Binding of a nanobody to a glutaredoxin family protein from Bacillaceae

The target was a glutaredoxin family protein from Bacillaceae, or possibly one domain of it.

Target sequence: MKEIMFYTRTQCPLCLKAKEALLIVQRDMQVSIKEIDIHSSDQLVERFGLMIPVVEYEGKVLQYGQIDPLKLQNQLK

The binder was a nanobody of 122 residues, numbered here sequentially and not by an antibody scheme.

Starting design: QVQLVESGGGLVQAGGSLRLSCAASGLTGEVLKVGWFRQAPGKEREFVAAINWGDSTDYADSVKGRFTISRDNSKNTQYLQMNSLKPEDTAVYYCAALVRDPYDRNVATQYWGQGTQVTVSS

The predicted pose of the binder on its target:
Amino acid sequence: MKEIMFYTRTQCPLCLKAKEALLIVQRDMQVSIKEIDIHSSDQLVERFGLMIPVVEYEGKVLQYGQIDPLKLQNQLK
Amino acid sequence: QVQLVESGGGLVQAGGSLRLSCAASGLTGEVLKVGWFRQAPGKEREFVAAINWGDSTDYADSVKGRFTISRDNSKNTQYLQMNSLKPEDTAVYYCAALVRDPYDRNVATQYWGQGTQVTVSS
Repeated sequence: MKEIMFYTRTQCPLCLKAKEALLIVQRDMQVSIKEIDIHSSDQLVERFGLMIPVVEYEGKVLQYGQIDPLKLQNQLK
Repeated sequence: QVQLVESGGGLVQAGGSLRLSCAASGLTGEVLKVGWFRQAPGKEREFVAAINWGDSTDYADSVKGRFTISRDNSKNTQYLQMNSLKPEDTAVYYCAALVRDPYDRNVATQYWGQGTQVTVSS
């Protein structure tokens, strides 16, 4: 099963929309989502502090900011 | 080479005000987002404020109503106006910018300033 990393924070409207997009992907594909609050680590803030929400798979950022579930399904094939 | 340079930090009495500036140079692509973070001793770096590329603003709850982020795109400079300062606002303040890669529109890089100290005395 493919594991998708989802970098987020609280009080982030775009992050909420990204979560909805990931749930759509998960309905149509066998994927797991690991949701990570970037404030859990200074290293994550340094990497993603302004970029969130971020969807990453196998160390590669697939999308950031506005997440398109159809495009994401295609990127995960 | 993209560089961010902060200025305006210093020592201020509680209730006072400071205005931080962050000037960007060497920009290679579109600036998608700008913002400020801060780190108090012994704590993790936390979000303070940002301007998104739609000009919407976000603030941490702890600073909402007291801090205002703004930018002047003609000078590639962002500002953080800090009013009604409290001792708990004492931290190193870092500016940041998210810049689109000039060769791959799907890639962006986050750049950081070196930080400026803000100390609020009681």

The site centred on the target's helical residues V45, E46, G49, L50 and M51. Around them lay H39 and D42, the strand residues V61 to Y64, and a loop bearing R9 and Q11. The nanobody met this surface with both its framework and its CDR loops.

All structures were computed, as was every judgement of whether a change strengthened, weakened or preserved binding; nothing was measured. Each mutant was built on the incumbent, the best design up to that point, and compared with it.

Mutant 1. Basically, K33I with A96I pushed predicted binding downward. Binder K33, in CDR1, had hydrogen-bonded to the backbone of target L50 and lain against that residue, as had A96 in CDR3. Isoleucine cannot make a side-chain hydrogen bond and is much bulkier than alanine, so a lost bond or crowding may have been responsible. The mutant could not be placed reliably on the target, and the starting design remained the incumbent.

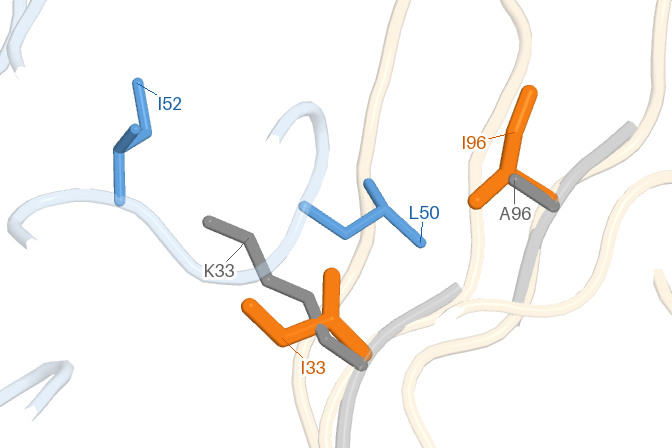
K33I and A96I are overlaid on the earlier design's pose beside target L50 and I52, with old side chains gray, new ones orange and target residues blue. Here and below, any dashes link polar atoms that lie close in one sampled model; the description keeps to bonds found in a majority of the models.

Mutant 2. The combination of K33I, G35A, A96V and L98K lost heavily to the incumbent on predicted affinity. All four binder positions had bordered target L50: G35 only grazed it, whereas L98 in CDR3 rested on both L50 and M51. The changes added bulk at 35 and 96 and brought a charge to a nonpolar contact at 98. Any of these could have hurt, but no dependable model of the complex emerged to tell them apart.

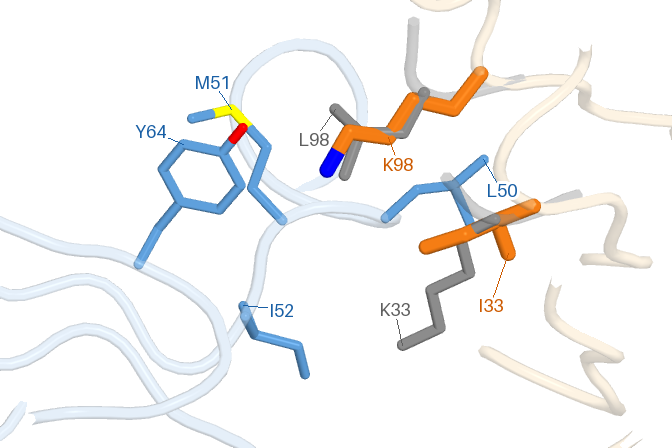
L98K and K33I are shown with target L50, M51, I52 and Y64.

Mutant 3. Carrying L32F, G35I, A50L and R105K, the modelled complex appeared far less stable than the incumbent's. Binder L32 had leaned on target Y64, which R105 merely brushed, while G35 and A50 sat at the margin of target L50. Three of the changes enlarged a side chain, perhaps beyond the room available, though the mutant's position on the target was too uncertain to show this.

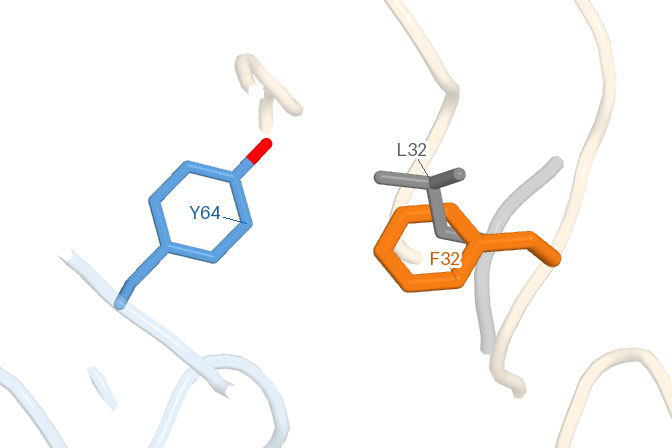
L32F is overlaid on the earlier design's pose next to target Y64.

Mutant 4. The Q110M mutant was expected to bind much more strongly than the incumbent. Binder Q110, in CDR3, had hydrogen-bonded to the backbone of target V45, E46, G49 and L50. Methionine gave up those bonds but stayed against G49 and L50, and the bond from binder K33 to the L50 backbone also disappeared. Burying an amide costs it its bonds to water, so even a well-bonded glutamine may contribute little; a flexible nonpolar chain probably suited this spot better. The mutant became the incumbent.

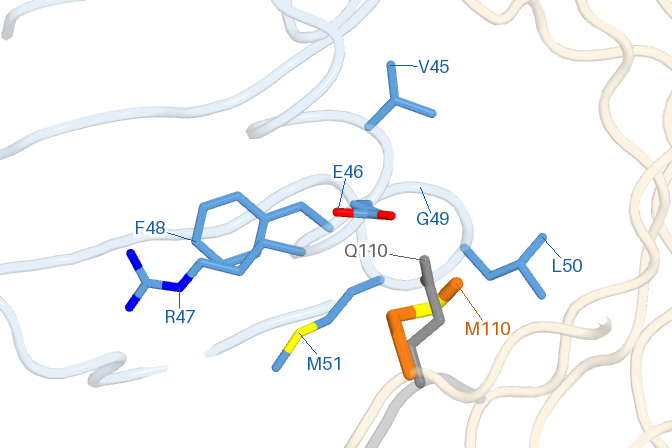
Q110M is shown against the target stretch from V45 to M51.

Mutant 5. Once the binder acquired L32Y, D58T, L98F and M110L, the complex was predicted to be far less stable. Threonine could not keep the salt bridge from binder D58 to target R9. Aromatic rings replaced the leucines that had met target Y64, L50 and M51, and a branched chain replaced methionine over G49 and L50. With no trustworthy binding geometry, the loss could not be assigned to any one change.

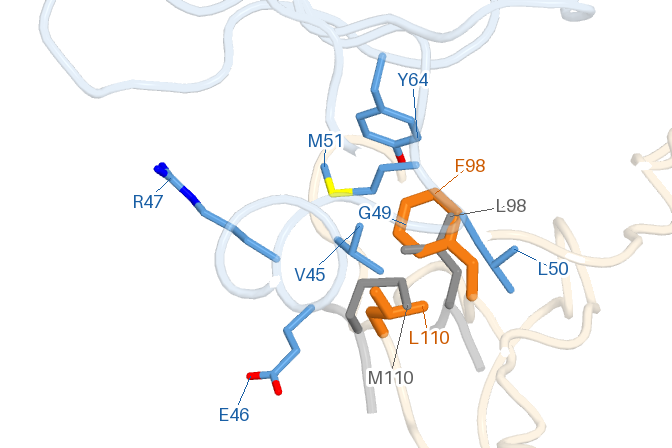
M110L and L98F are shown with target residues including G49, L50, M51 and Y64.

Mutant 6. Taken together, W53S, D58E, R105P and V107T pushed predicted binding upward. Binder E58, in CDR2, kept the salt bridge to target R9 with a longer side chain. Position 53 had no stable target contact before or after, and 105 and 107 still only skimmed target Y64. Glutamate may have reached R9 more comfortably, or proline may have stiffened CDR3, but the contacts did not explain the gain. All four changes passed into the new incumbent.

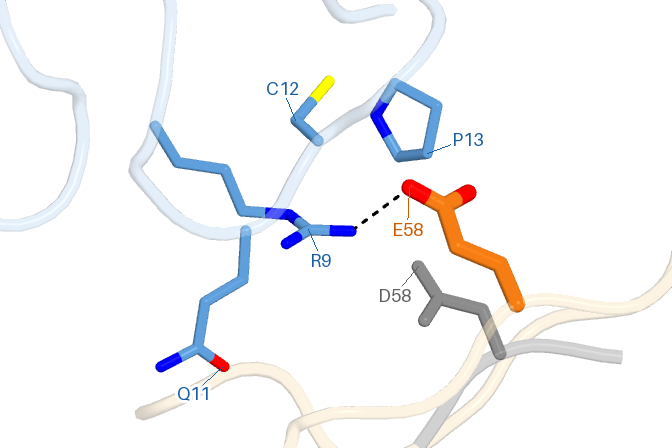
D58E is shown with target R9, Q11, C12 and P13.

Mutant 7. The D101N mutant lost by a wide margin on predicted affinity. Binder D101, in CDR3, had made no lasting contact with the target, yet exchanging its carboxylate for an amide left no convincing bound arrangement. The interface offered no explanation. The charge may have helped hold the loop in shape or contributed to longer-range attraction.

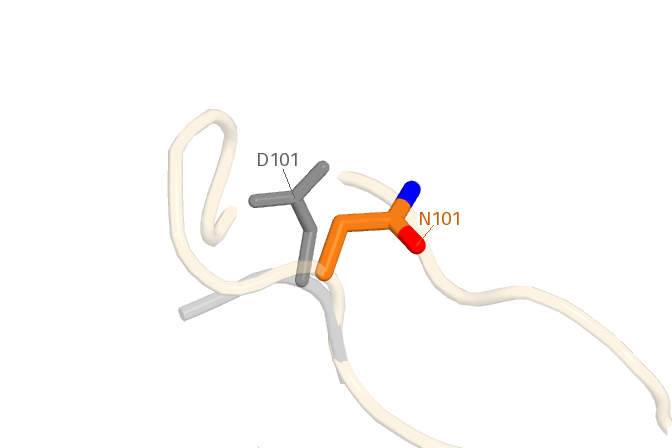
D101N is overlaid on the earlier design's pose, with no target residue near enough to draw.

Mutant 8. With K33Y and V34L, the computed complex appeared less stable than the incumbent's. Binder Y33 lay against target L50 as lysine had, and L34, like valine, hardly reached it. The contacts thus gave no clear reason. Lysine's slender chain or its charge may have been preferable at 33, consistent with the isoleucine mutants, but V34L could equally have disturbed CDR1.

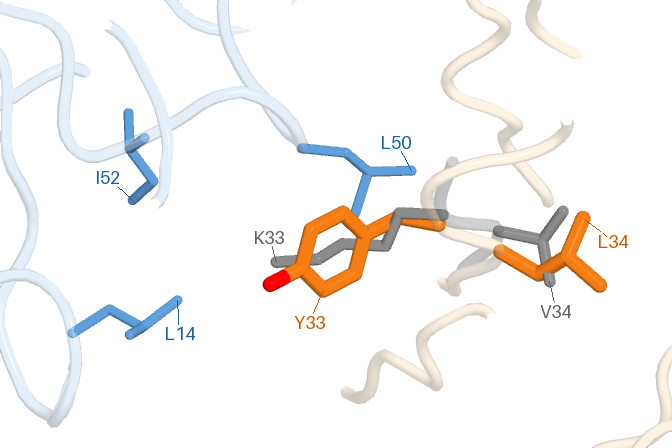
K33Y and V34L are shown with target L14, L50 and I52.

Mutant 9. The mutant bearing L98Y and N106H was expected to bind far more weakly than the incumbent. Binder L98 had fitted against target L50 and M51, while N106 had only a glancing contact with Y64. A rigid phenol ring may have fitted poorly in place of leucine, although the model settled on no clear binding mode and histidine's share was unknown.

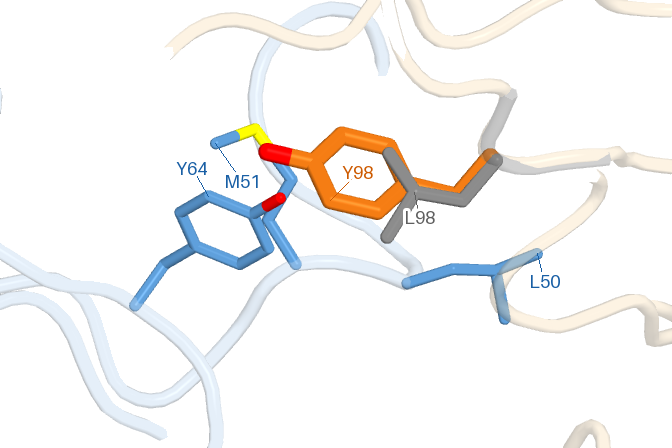
L98Y is overlaid on the earlier design's pose among target L50, M51 and Y64.

Mutant 10. With L98R alone, the complex was predicted to be less stable. Arginine retained leucine's contacts with target L50 and M51, reached Y64 and hydrogen-bonded to the L50 backbone. Binder M110 also gained contact with target M51, but binder L32 left Y64. The added contacts apparently did not repay that loss and the cost of placing a charge among nonpolar groups. Leucine was retained.

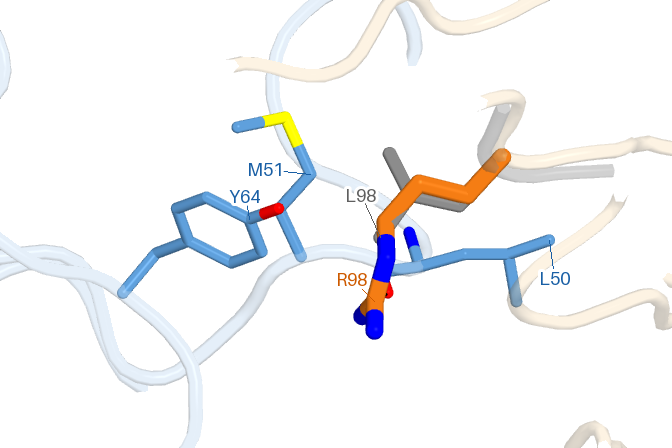
L98R is shown with target L50, M51 and Y64.

Mutant 11. Basically, G29E with N52D moved predicted binding upward. Neither binder position, in CDR1 and CDR2 respectively, held a steady contact with the target before or after. The contact gained lay elsewhere, where binder T107 came to rest on target V61. The added negative charges may have acted indirectly, through loop shape or overall electrostatics, but their contributions were not separated. Both were carried forward in the new incumbent.

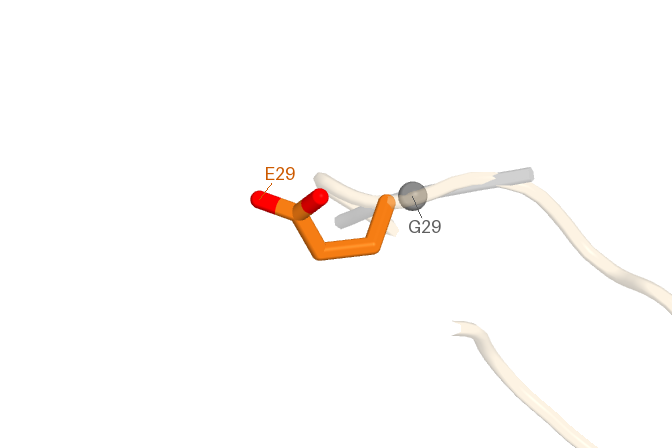
G29E is shown, with no target residue close enough to appear.

Mutant 12. Against the incumbent, the set E58V, A96G, L98D and M110R lost badly on predicted affinity. Valine could not pair with target R9 as binder E58 had, and glycine removed the methyl group that touched target L50. Charged groups replaced binder L98 and M110, which had covered target G49, L50 and M51. Each change plausibly weakened an existing contact, and no credible complex was obtained.

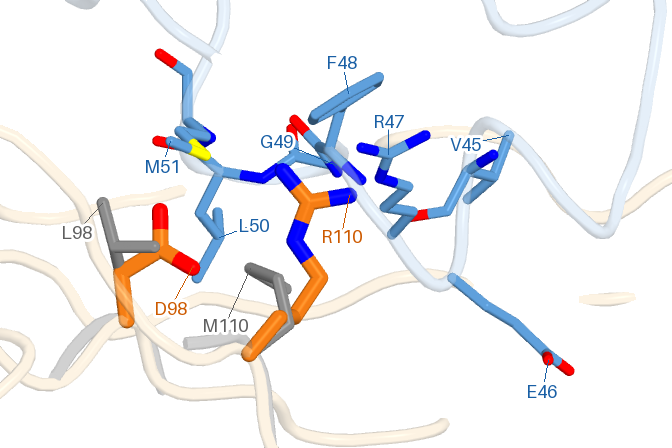
M110R and L98D are overlaid on the earlier design's pose along target V45 to M51.

Mutant 13. Carrying G35F, A97R, L98F and M110T, the modelled complex appeared much less stable. Binder G35 and A97, both at the fringe of target L50, received large side chains. Phenylalanine replaced the leucine on L50 and M51, and a short polar threonine replaced the methionine on G49 and L50. Crowding and lost nonpolar contact were both possible, but the binder's placement was too doubtful to decide.

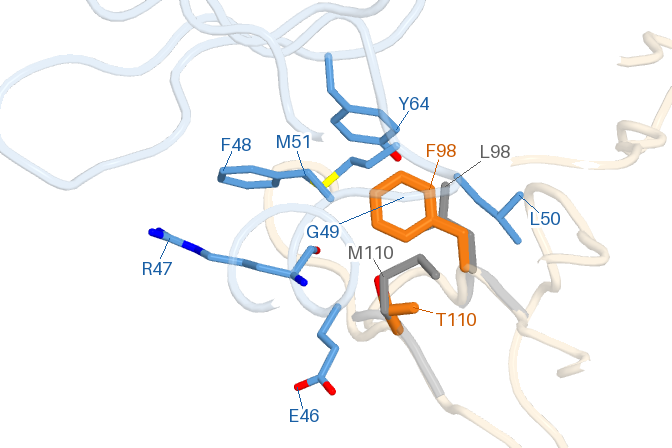
M110T and L98F are overlaid on the earlier design's pose near target G49, L50, M51 and Y64.

Mutant 14. The mutant combining V34I, A50G, L98Y and T107R was expected to show far weaker binding than the incumbent. Binder V34 and A50 had scarcely met target L50, whereas L98 had rested on L50 and M51, and T107 on V61. Again no reliable complex was modelled. The result matched the other mutants with a ring at 98, though none tested that ring alone, and arginine may also have been ill suited to nonpolar V61.

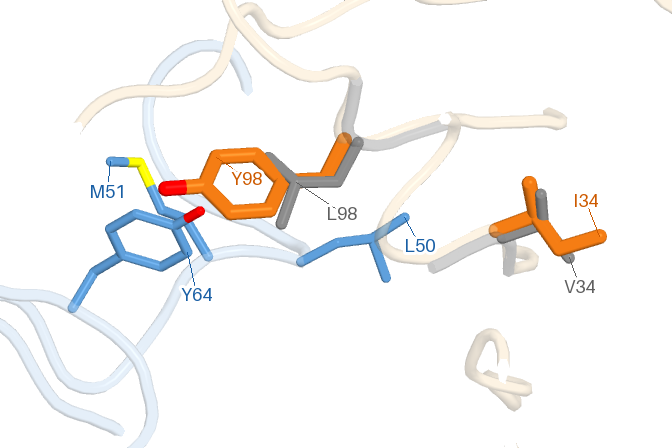
L98Y and V34I are overlaid on the earlier design's pose beside target L50, M51 and Y64.

Mutant 15. Once the binder acquired P105Y and A108V, the complex was predicted to be less stable. In CDR3, V108 kept alanine's contact with target Y64 and added M51, while Y105 lost proline's faint touch on Y64. In the binder framework, R45 gained packing against target D42, and F47 a backbone hydrogen bond to target H39. However, binder L32 and T107 parted from target Y64 and V61. The binder seemed to have shifted, giving up more along the strand than it gained elsewhere.

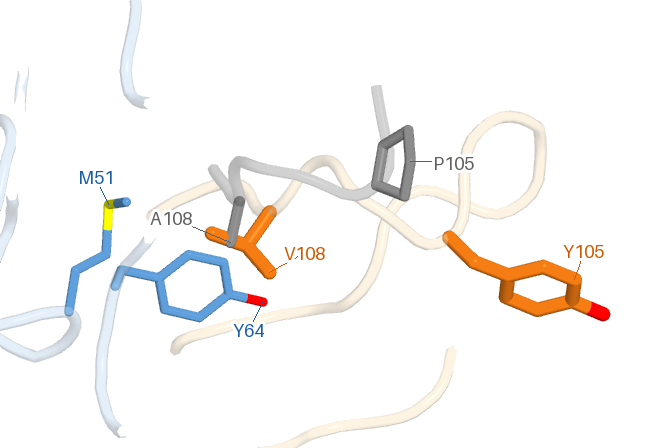
A108V and P105Y are shown with target M51 and Y64.

Mutant 16. On its own, G35V pushed predicted binding sharply downward. Binder G35 had only grazed target L50, and with valine there the binder found no well-defined position. The lack of a side chain probably left room for L50 or for neighbouring binder residues. This reading also fitted the mutants containing alanine, isoleucine or phenylalanine at 35.

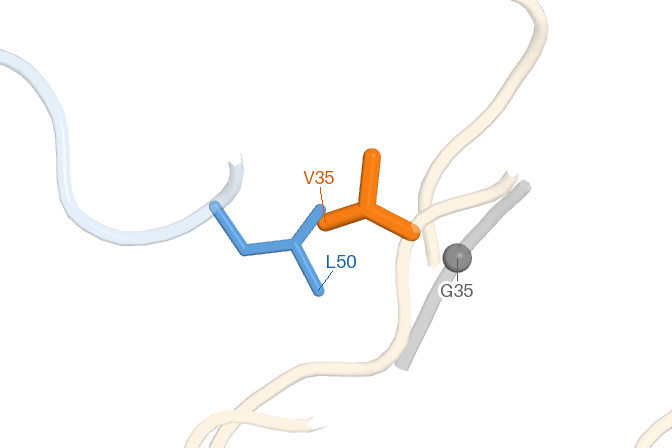
G35V is overlaid on the earlier design's pose next to target L50.

Mutant 17. The mutant with L32V, E58Q, L98Q and T107H lost heavily to the incumbent on predicted affinity. Binder V32 no longer held target Y64, Q58 reduced the salt bridge with R9 to a hydrogen bond, and H107 left V61 and only brushed Y64. Q98 still met target L50 and M51, but with a polar amide. Binder A108 gained target M51, while binder M110 lost target G49. Several weakened contacts probably added up.

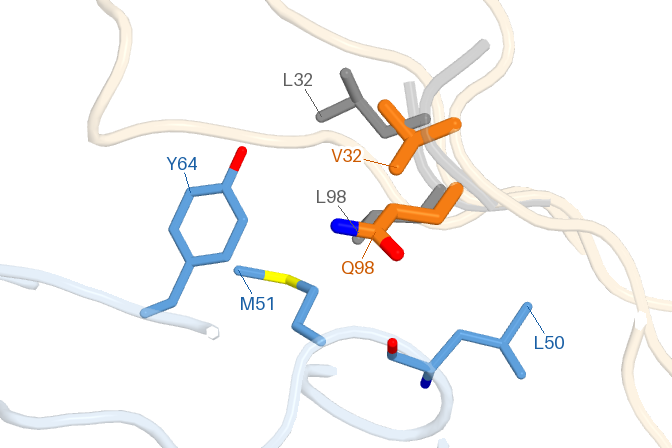
L98Q and L32V are shown with target L50, M51 and Y64.

The best design overall was mutant 11, which carried G29E, N52D, W53S, D58E, R105P, V107T and Q110M. It was predicted to bind far better than the starting design, and its interface was modelled with confidence.

Final design: QVQLVESGGGLVQAGGSLRLSCAASGLTEEVLKVGWFRQAPGKEREFVAAIDSGDSTEYADSVKGRFTISRDNSKNTQYLQMNSLKPEDTAVYYCAALVRDPYDPNTATMYWGQGTQVTVSS

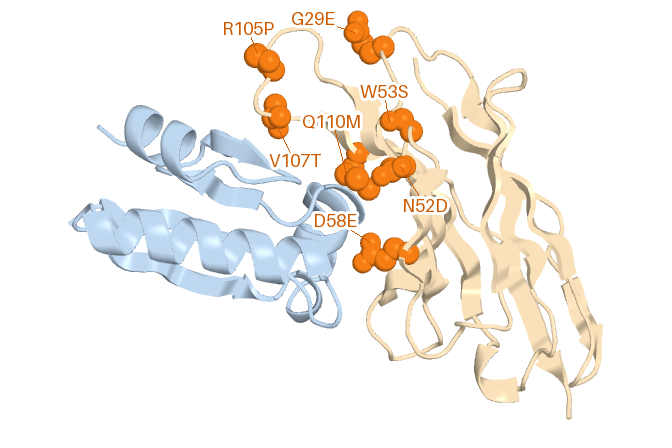
The whole final complex is shown with the target pale blue, the binder pale orange and the side chains that differ from the start as orange spheres.

The predictions favored a close, largely nonpolar fit around target G49, L50 and M51, supplied by binder F37, A96, L98, M110 and the chain of K33. The clearest preferences, each tested alone, were methionine over glutamine at 110, leucine over arginine at 98, glycine over valine at 35, and aspartate over asparagine at 101, although that residue lay off the interface. Along the target strand, the favored design set binder L32 and A108 against Y64, N106 against L62 and T107 against V61.

At the rim it used complementary charges, with an acid at binder 58 facing target R9 and binder R45 facing target D42 and E46. Binder W112 lay on target V45 and E46, and binder F47 on target R9; like F37 and R45, these framework residues were never varied. The predictions argued against any side chain at 35, charged, polar or aromatic replacements at 98, and removal of the acid at 58, though much of that evidence came from combined changes. Extra hydrogen bonds or contacts did not by themselves improve predicted binding.